# Reshaping an antibody Fv against a Methanosarcina nucleotidyltransferase

The starting design was an antibody Fv docked against a largely helical patch of a nucleotidyltransferase from Methanosarcina. All structures and binding outcomes here are predictions from a modelled interface, not measurements.

Target: MSDREAGDYIEDILNAMLDIEEFTAEYSYDRFINDRKTQYAVIRAIEIIGEASKNVPAKIREKYRHIPWRDMATMRDRLIHGYFGVDPIIVWDTIKQDIPPLIPMFRSILAEME

Starting design: VH: EVQLVESGGGLVQPGGSLRLSCAASEFTHGLGSMSWVRQAPGKGLEWVSVIYILGVILYADSVKGRFTISRDNSKNTLYLQMNSLRAEDTGVYYCARHRGTPFHYWGQGTLVTVSS VL: DIQMTQSPSSLSASVGDRVTITCQASQDVDMNLNWYQQKPGKAPKLLIFDASKRHTGVPSRFSASGSGTDFTFTISSLQPEDIATYYCHQTYFPPLTFGQGTRLEIK

In silico complex, binder last:
């Protein structure tokens, strides 16, 4: 698989993470749990991250071992349960704790792939 | 009710290694963010490391490169592998579980003493 | 790194007194400021989260306020069981730093 094709998946992941930050900008937890539209948008971004992560080649995953590739690839199944079973605090903690540090990591990966 | 129990502390010489464990008794598996916090004798709390829900890991600069945080969700257990230990690493080590951003649950701590 | 400075480092007060502890962050942490109580020989215990919200079971004499860089923790009427060290803690951005602590004693 060419580095260009892997770069598309890396960029998809990065853009979805940036979308999550934009969608939840200036939100409190209380506002988030009362905004179903924003929750659905965040859930969709989570699905994009998970699907794109599944497609990142092993060569790239081995080069960037500090990225939690497996957990990212399975994040939809772990964070979203059924079509009603979303636990908002778990989704909230993920988007406010895990996602922000990942953004500069993915910017760096994309820059190195040229 | 969540209970956290640390173990693995003890006396070790400088340059040595220890592995700390933090066992959760219930409801802390899989989806929780966990931290290690230490406290030198008579001193304040110092955050050491975190592993977040997706597995993003961060360390305090004072331990980066020497300590490794990990977890086994199937056993509801958090670990801290401490290598190249120094006298300034001496203290009580607590594990803590986040919910939201505050540390809601704390273990009782395990004592690590680094001296020759 | 975000530095957290508590004042005072220690204080003595009488039962029934109003006690105030301040915490200053070196950078804006919004509402991501927590307060913990640690009694001698024990693990820390969460009292206040999100700058002002009392954790479940925390007596109403404990309160806190602030946002951004300046935070205040208050005990409205000091009780003998409140002997402890109190810590502020920012959870805005790693490293998740604590204040140096305030040791509270009863006269």
């Amino acid at each position: 698989m060419s580095d260009r094709e892997a770069g598309d998946y890396i960029e998809d992941i990065l853009n979805a993470m940036l979308d999550i930050e934009e969608f939840t900008a200036e939100y409190s937890y209380d506002r988030f749990i009362n905004d179903r539209k924003t929750q659905y948008a965040v859930i969709r971004a989570i699905e994009i991250i998970g699907e794109a992560s599944k497609n990142v080649p092993a060569k790239i995953r081995e080069k960037y071992r500090h990225i939690p590739w497996r957990d990212m690839a399975t994040m939809r199944d772990r964070l979203i349960h059924g079509y009603f079973g979303v636990d908002p605090i778990i989704v909230w903690d993920t988007i406010k704790q895990d996602i922000p540090p990942l953004i500069p990591m993915f910017r760096s990966i994309l820059a190195e792939m040229e | 009710e969540v209970q956290l129990v640390e173990s693995g502390g003890g006396l070790v010489q400088p340059g040595g290694s220890l592995r700390l464990s933090c066992a959760a008794s219930e409801f802390t598996h899989g989806l929780g963010s966990m931290s290690w916090v230490r406290q030198a004798p008579g001193k304040g709390l110092e955050w050491v490391s975190v592993i977040y829900i997706l597995g993003v890991i961060l360390y305090a600069d004072s331990v980066k490169g020497r300590f490794t945080i990990s977890r086994d969700n199937s056993k509801n257990t958090l670990y801290l592998q401490m290598n190249s230990l120094r006298a300034e690493d001496t203290g009580v080590y607590y594990c803590a579980r986040h919910r939201g951003t505050p540390f809601h649950y704390w273990g009782q701590g395990t004592l690590v003493t680094v001296s020759s | 790194d975000i530095q957290m400075t508590q004042s005072p480092s220690s204080l003595s007060a009488s039962v029934g007194d109003r006690v105030t502890i301040t915490c200053q962050a070196s950078q804006d942490v919004d509402m991501n400021l927590n307060w913990y109580q640690q009694k001698p020989g024990k693990a820390p215990k969460l009292l206040i989260f999100d700058a002002s919200k009392r954790h479940t079971g925390v007596p109403s004499r404990f309160s806190a306020s602030g946002s951004g860089t300046d935070f205040t923790f208050t005990i409205s009427s000091l009780q003998p069981e409140d002997i402890a060290t109190y810590y502020c803690h920012q959870t805005y951005f790693p490293p998740l730093t604590f204040g140096q602590g305030t040791r509270l004693e009863i006269k």

H: and L: mark the binder's heavy and light chains, and unprefixed residues are the target's. Numbering is sequential along each chain.

CDR-H2 made most of the starting contacts. H:Y52 lay against Q97 and D98, while H:I53, H:L54 and H:V56 hydrogen-bonded to D98 through their backbones and together covered I90, M75, T94, P101 and L102. In CDR-H3, H:R99 rested on I89, and the H:G100 backbone bonded to D93 and Q97.

## H:Y52L and H:V56I

H:Y52L with H:V56I sharply reduced predicted binding. The pair removed the aromatic ring beside Q97 and D98 and enlarged the side chain facing P101 and L102. No reliable pose emerged, so contacts could not explain the loss.

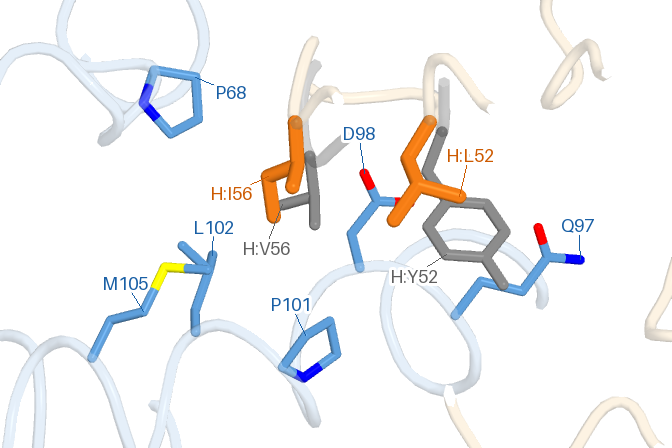
H:Y52L and H:V56I near Q97, D98, P101 and L102, with old side chains gray, new ones orange and target residues blue. The close-ups each come from a single predicted structure, whose polar contacts are dashed; only those that persist from model to model count as bonds in the text.

## H:R99G and H:H104A

The design carrying H:R99G and H:H104A ranked far worse than the start. H:R99 had leaned on I89, whereas H:H104 had no lasting target contact. Trimming both may have loosened CDR-H3, but the complex was too uncertain to tell.

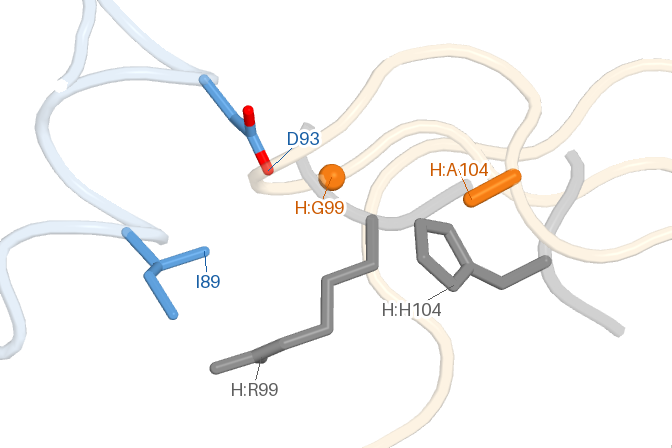
H:R99G and H:H104A, shown with target I89 and D93.

## H:V56L and L:T91N

With H:V56L and L:T91N, the modelled interaction got stronger, and this design became the running best. The pose shifted. H:L56 gave up valine's backbone bond to D98 but reached P68 and M105 as well as P101 and L102, a nonpolar group well suited to leucine. H:R99 gained a salt bridge to D87, while H:G100 lost its bond to Q97.

Neither L:T91 nor L:N91 held a steady target contact, although the substitutions were not tested separately.

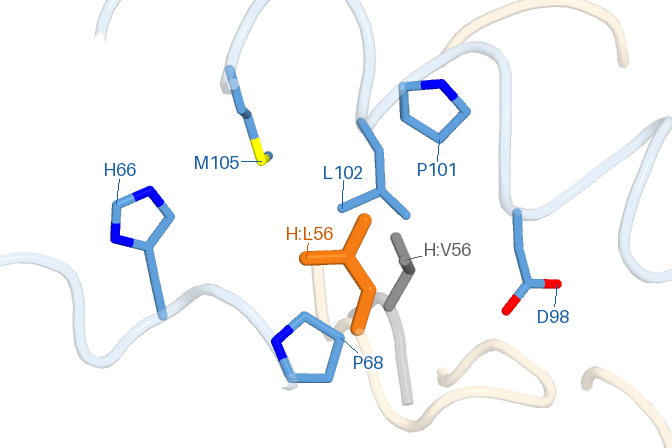
H:V56L among target P68, D98, P101, L102 and M105.

## H:G30D and H:S33Q

Adding H:G30D and H:S33Q improved predicted binding, and both were carried forward. Where glycine had made no stable contact, H:D30 formed a salt bridge with R78. H:Q33 lay against Q97, replacing serine's hydrogen bond. The new charge pair plausibly helped offset that loss and a broken salt bridge between L:K53 and target D30, though each substitution's share is unknown.

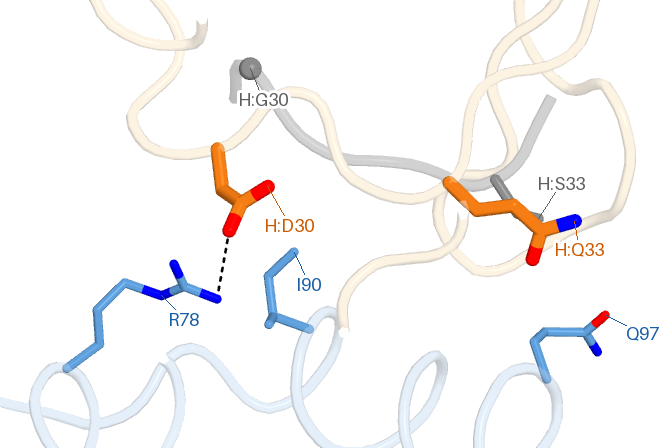
H:G30D and H:S33Q with target R78, I90 and Q97.

## H:D30V and H:Y52R

The predicted effect of H:D30V with H:Y52R was strongly negative. H:V30 touched I90 but could not pair with the charge of R78. H:R52 stayed against Q97 and D98 and added hydrogen bonds to Q97, while L:F93 and L:P94 left P101. The added polar contacts apparently could not make up for what was lost.

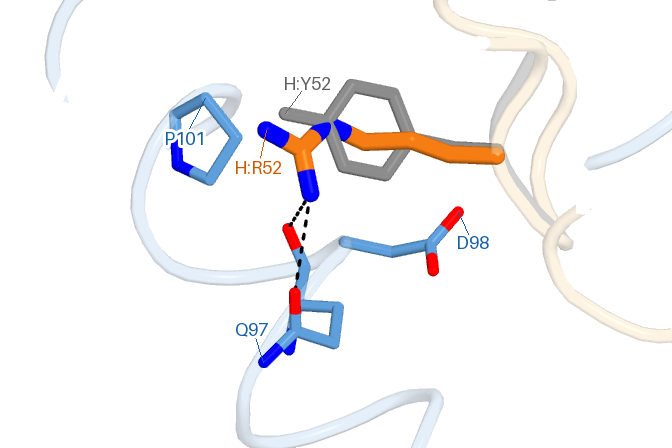
H:Y52R beside target Q97, D98 and P101.

## H:I53F and H:L56P

Combining H:I53F and H:L56P gave a design that ranked far worse than the running best. H:I53 had fitted against I90, D93 and T94, and H:L56 against its nonpolar patch. Phenylalanine may have been too bulky, or proline may have distorted the loop, but there was no dependable pose to check.

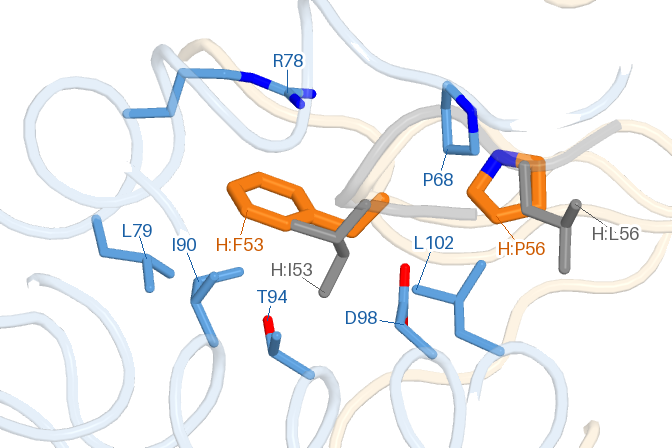
H:I53F and H:L56P with target P68, I90, T94, D98 and L102.

## H:L56N and L:F93L

The modelled interaction got much weaker with H:L56N and L:F93L. Asparagine, about leucine's size but polar, only grazed H66, P68 and M105. L:L93 lost the contacts that phenylalanine had made with P101 and P104. Both changes withdrew nonpolar contact around P101, a likely reason for the drop.

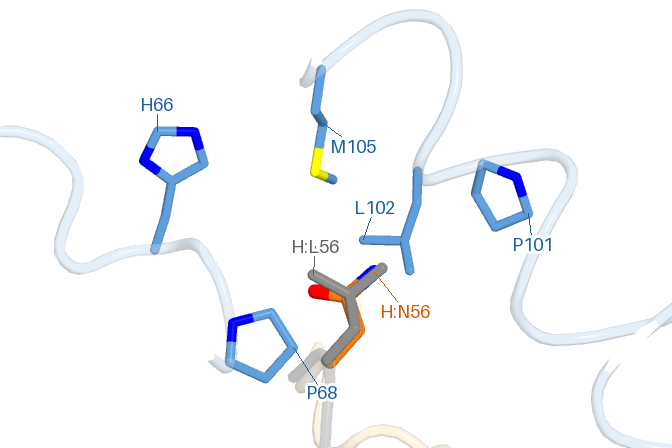
H:L56N facing target H66, P68, P101, L102 and M105.

## H:L54D and L:F93W

Predicted binding was greatly reduced by H:L54D with L:F93W. This design could not be placed with confidence. H:L54 had sat against M75, T94 and D98, so aspartate would put a negative charge beside acidic D98. Tryptophan might also have crowded P101 and P104.

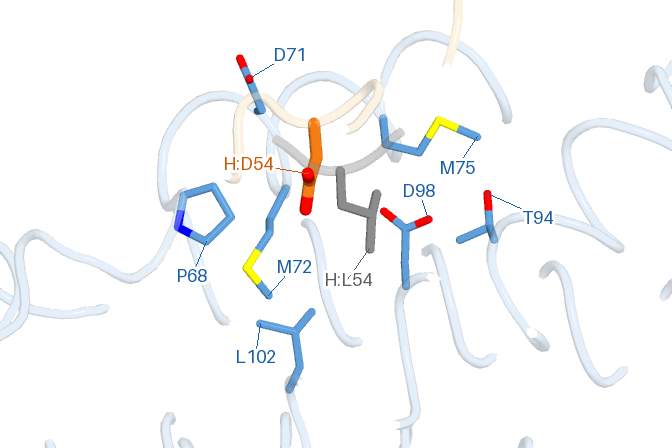
H:L54D laid onto the earlier design's pose, near target D71, M75, T94 and D98.

## H:L58V and L:N91L

H:L58V plus L:N91L ranked worse than the running best. H:L58 had only brushed M105, and L:N91 had only brushed Q97. Neither replacement kept a steady contact. The cost may have been indirect, since H:I53 came away from I90 and H:H98 lost its hydrogen bond and packing with D93.

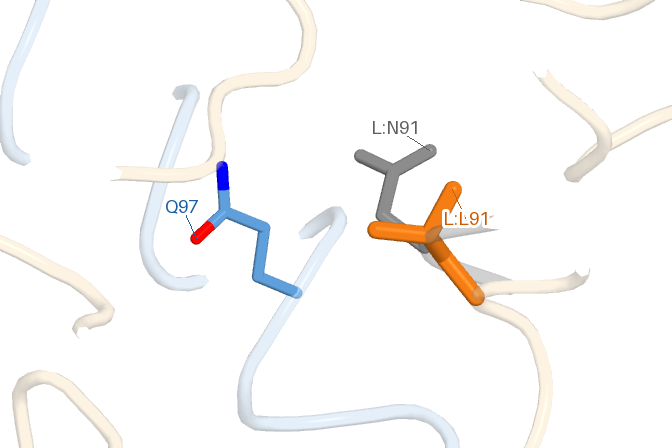
L:N91L and target Q97.

## H:L54P and H:L58F

Together, H:L54P and H:L58F had a large negative predicted effect. H:P54 met P68 and D98 but left M75 and T94. The backbone bond to D98 also disappeared, as expected for a residue with no amide hydrogen to donate. H:F58 reached P101, but the salt bridge from H:D30 to R78 broke, suggesting that the disturbance spread beyond CDR-H2.

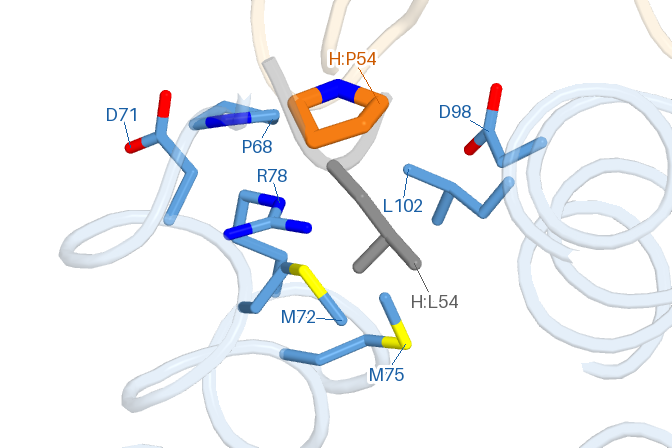
H:L54P among target P68, M75, R78 and D98.

## H:G55S and L:L96W

The design with H:G55S and L:L96W ranked better and became the running best. Glycine had merely skimmed P68, D71 and D98, whereas the small hydroxyl side chain of H:S55 hydrogen-bonded to D71. H:L54 also settled against D71, and H:Y52 reached P101 as L:F93 and L:P94 left it.

The new bond is a plausible contributor. L:W96 had no stable target contact, but an indirect role cannot be excluded.

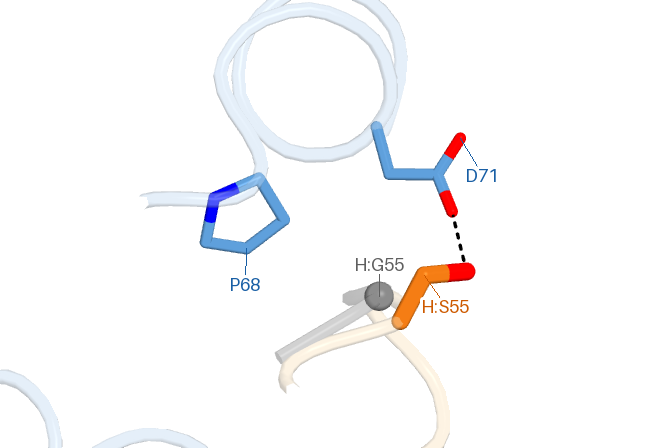
H:G55S next to target P68 and D71.

## H:G32Y and H:G100N

H:G32Y and H:G100N made the modelled interaction far weaker. H:G32 had lightly touched I90, and the H:G100 backbone had bonded to D93. Glycine allows close approaches and turns that larger residues may have blocked, though without a trustworthy pose this remains a guess.

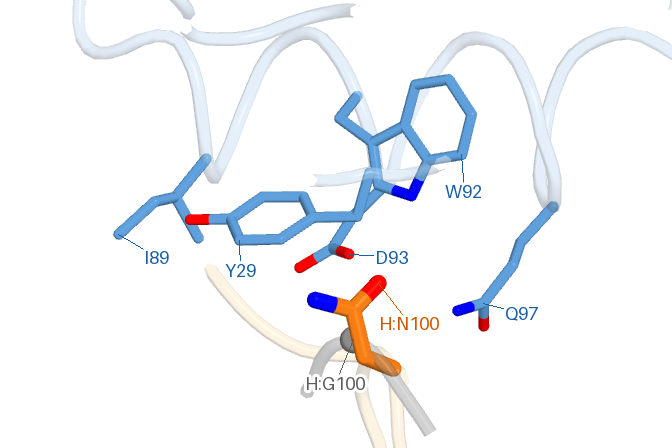
H:G100N with target I89, W92, D93 and Q97.

## H:L56I and L:N32D

Predicted binding was reduced by H:L56I with L:N32D. H:I56 kept P68 and L102 but lost P101 and M105, and H:Y52 also slipped off P101. Like valine, isoleucine branches next to the backbone, a shape that seemed to cover this patch less fully than leucine. Neither L:N32 nor L:D32 engaged the target steadily.

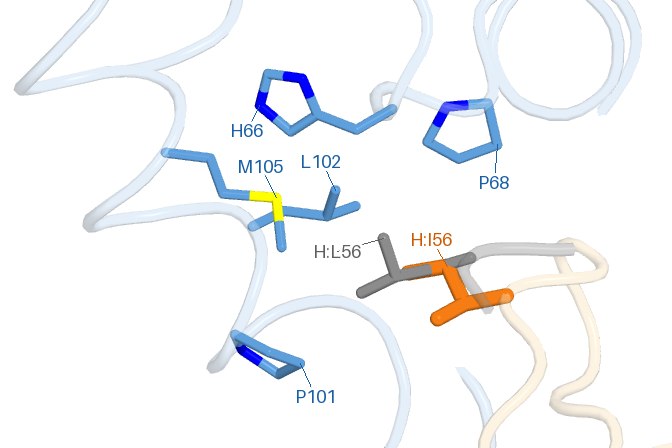
H:L56I facing target P68, P101, L102 and M105.

## H:H98N and H:R99Y

With H:H98N and H:R99Y, the design ranked far worse. Histidine had hydrogen-bonded to D93 and pressed against D93 and Q97, both of which asparagine scarcely reached. H:Y99 lay across D87, I89 and I90 but exchanged the D87 salt bridge for a hydrogen bond, and H:L56 lost L102. Broader packing was apparently a poor trade for the original pairings with two aspartates.

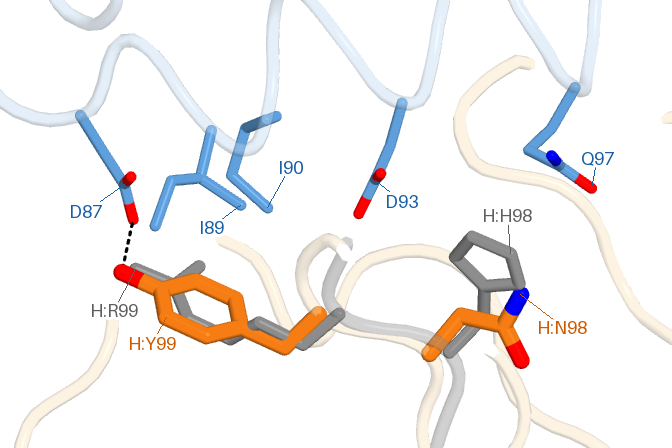
H:H98N and H:R99Y with target D87, I89, I90, D93 and Q97.

## H:Y52L and H:L56I

For H:Y52L with H:L56I, the predicted effect was strongly negative. H:L52 retained Q97 and D98 but fell short of P101. H:I56 touched P68, D98 and L102, again missing P101 and M105. Contacts from H:I53 to T94 and H:H98 to D93 also thinned. The drop exceeded that of the previous H:L56I design, suggesting that the tyrosine mattered, although neither design isolated it.

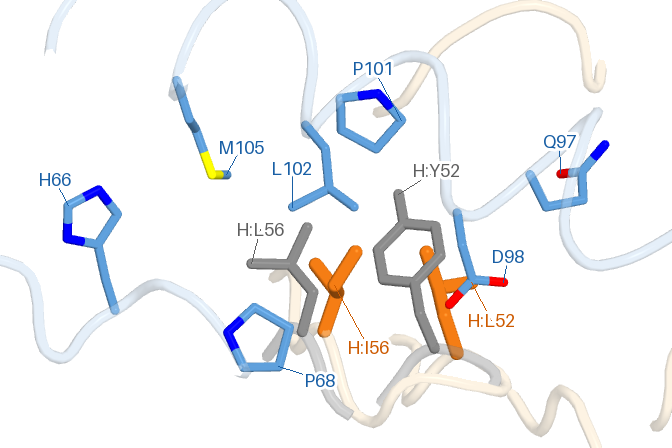
H:Y52L and H:L56I near target P68, Q97, D98, P101 and M105.

## The final design

The best design overall carried H:G30D, H:S33Q, H:G55S, H:V56L, L:T91N and L:L96W. It ranked far better than the start, with a confidently predicted interface.

Final design: VH: EVQLVESGGGLVQPGGSLRLSCAASEFTHDLGQMSWVRQAPGKGLEWVSVIYILSLILYADSVKGRFTISRDNSKNTLYLQMNSLRAEDTGVYYCARHRGTPFHYWGQGTLVTVSS VL: DIQMTQSPSSLSASVGDRVTITCQASQDVDMNLNWYQQKPGKAPKLLIFDASKRHTGVPSRFSASGSGTDFTFTISSLQPEDIATYYCHQNYFPPWTFGQGTRLEIK

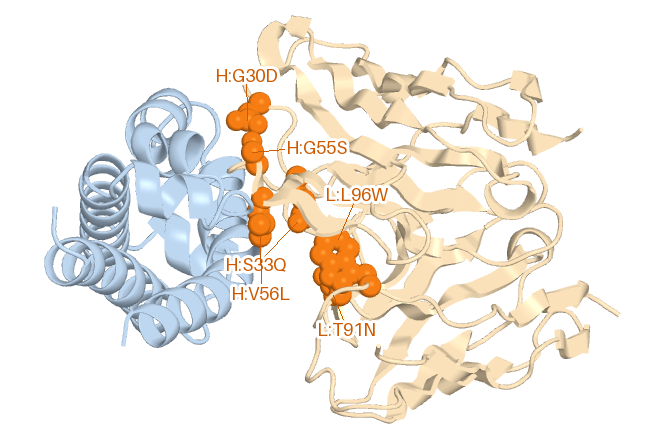
The final complex, with the target pale blue, the binder pale orange and side chains that differ from the start as orange spheres.

## What this target wants from a binder

Substitutions came in pairs, so preferences at single positions are inferences. The predictions favor an interface centered on CDR-H2, with the backbones of H:I53 and H:L54 bonded to D98 and their aliphatic side chains covering I90, T94 and M75. They favor an aromatic H:Y52 across Q97, D98 and P101, and leucine in particular at H:56, spanning P68, P101, L102 and M105.

Around that core, the favored residues match the target's charged groups: acidic H:D30 with R78, small polar H:S55 with D71, H:H98 and the H:G100 backbone with D93, and basic H:R99 with D87. The light chain made little direct contact in the final model.

The predictions argue against proline or polar side chains at H:54 and H:56, branching near the backbone at H:56, and removing the ring at H:52. Designs also ranked worse when they added bulk at H:G32, H:I53 or H:G100, or gave up the salt bridges to R78 or D87, even where new contacts formed elsewhere.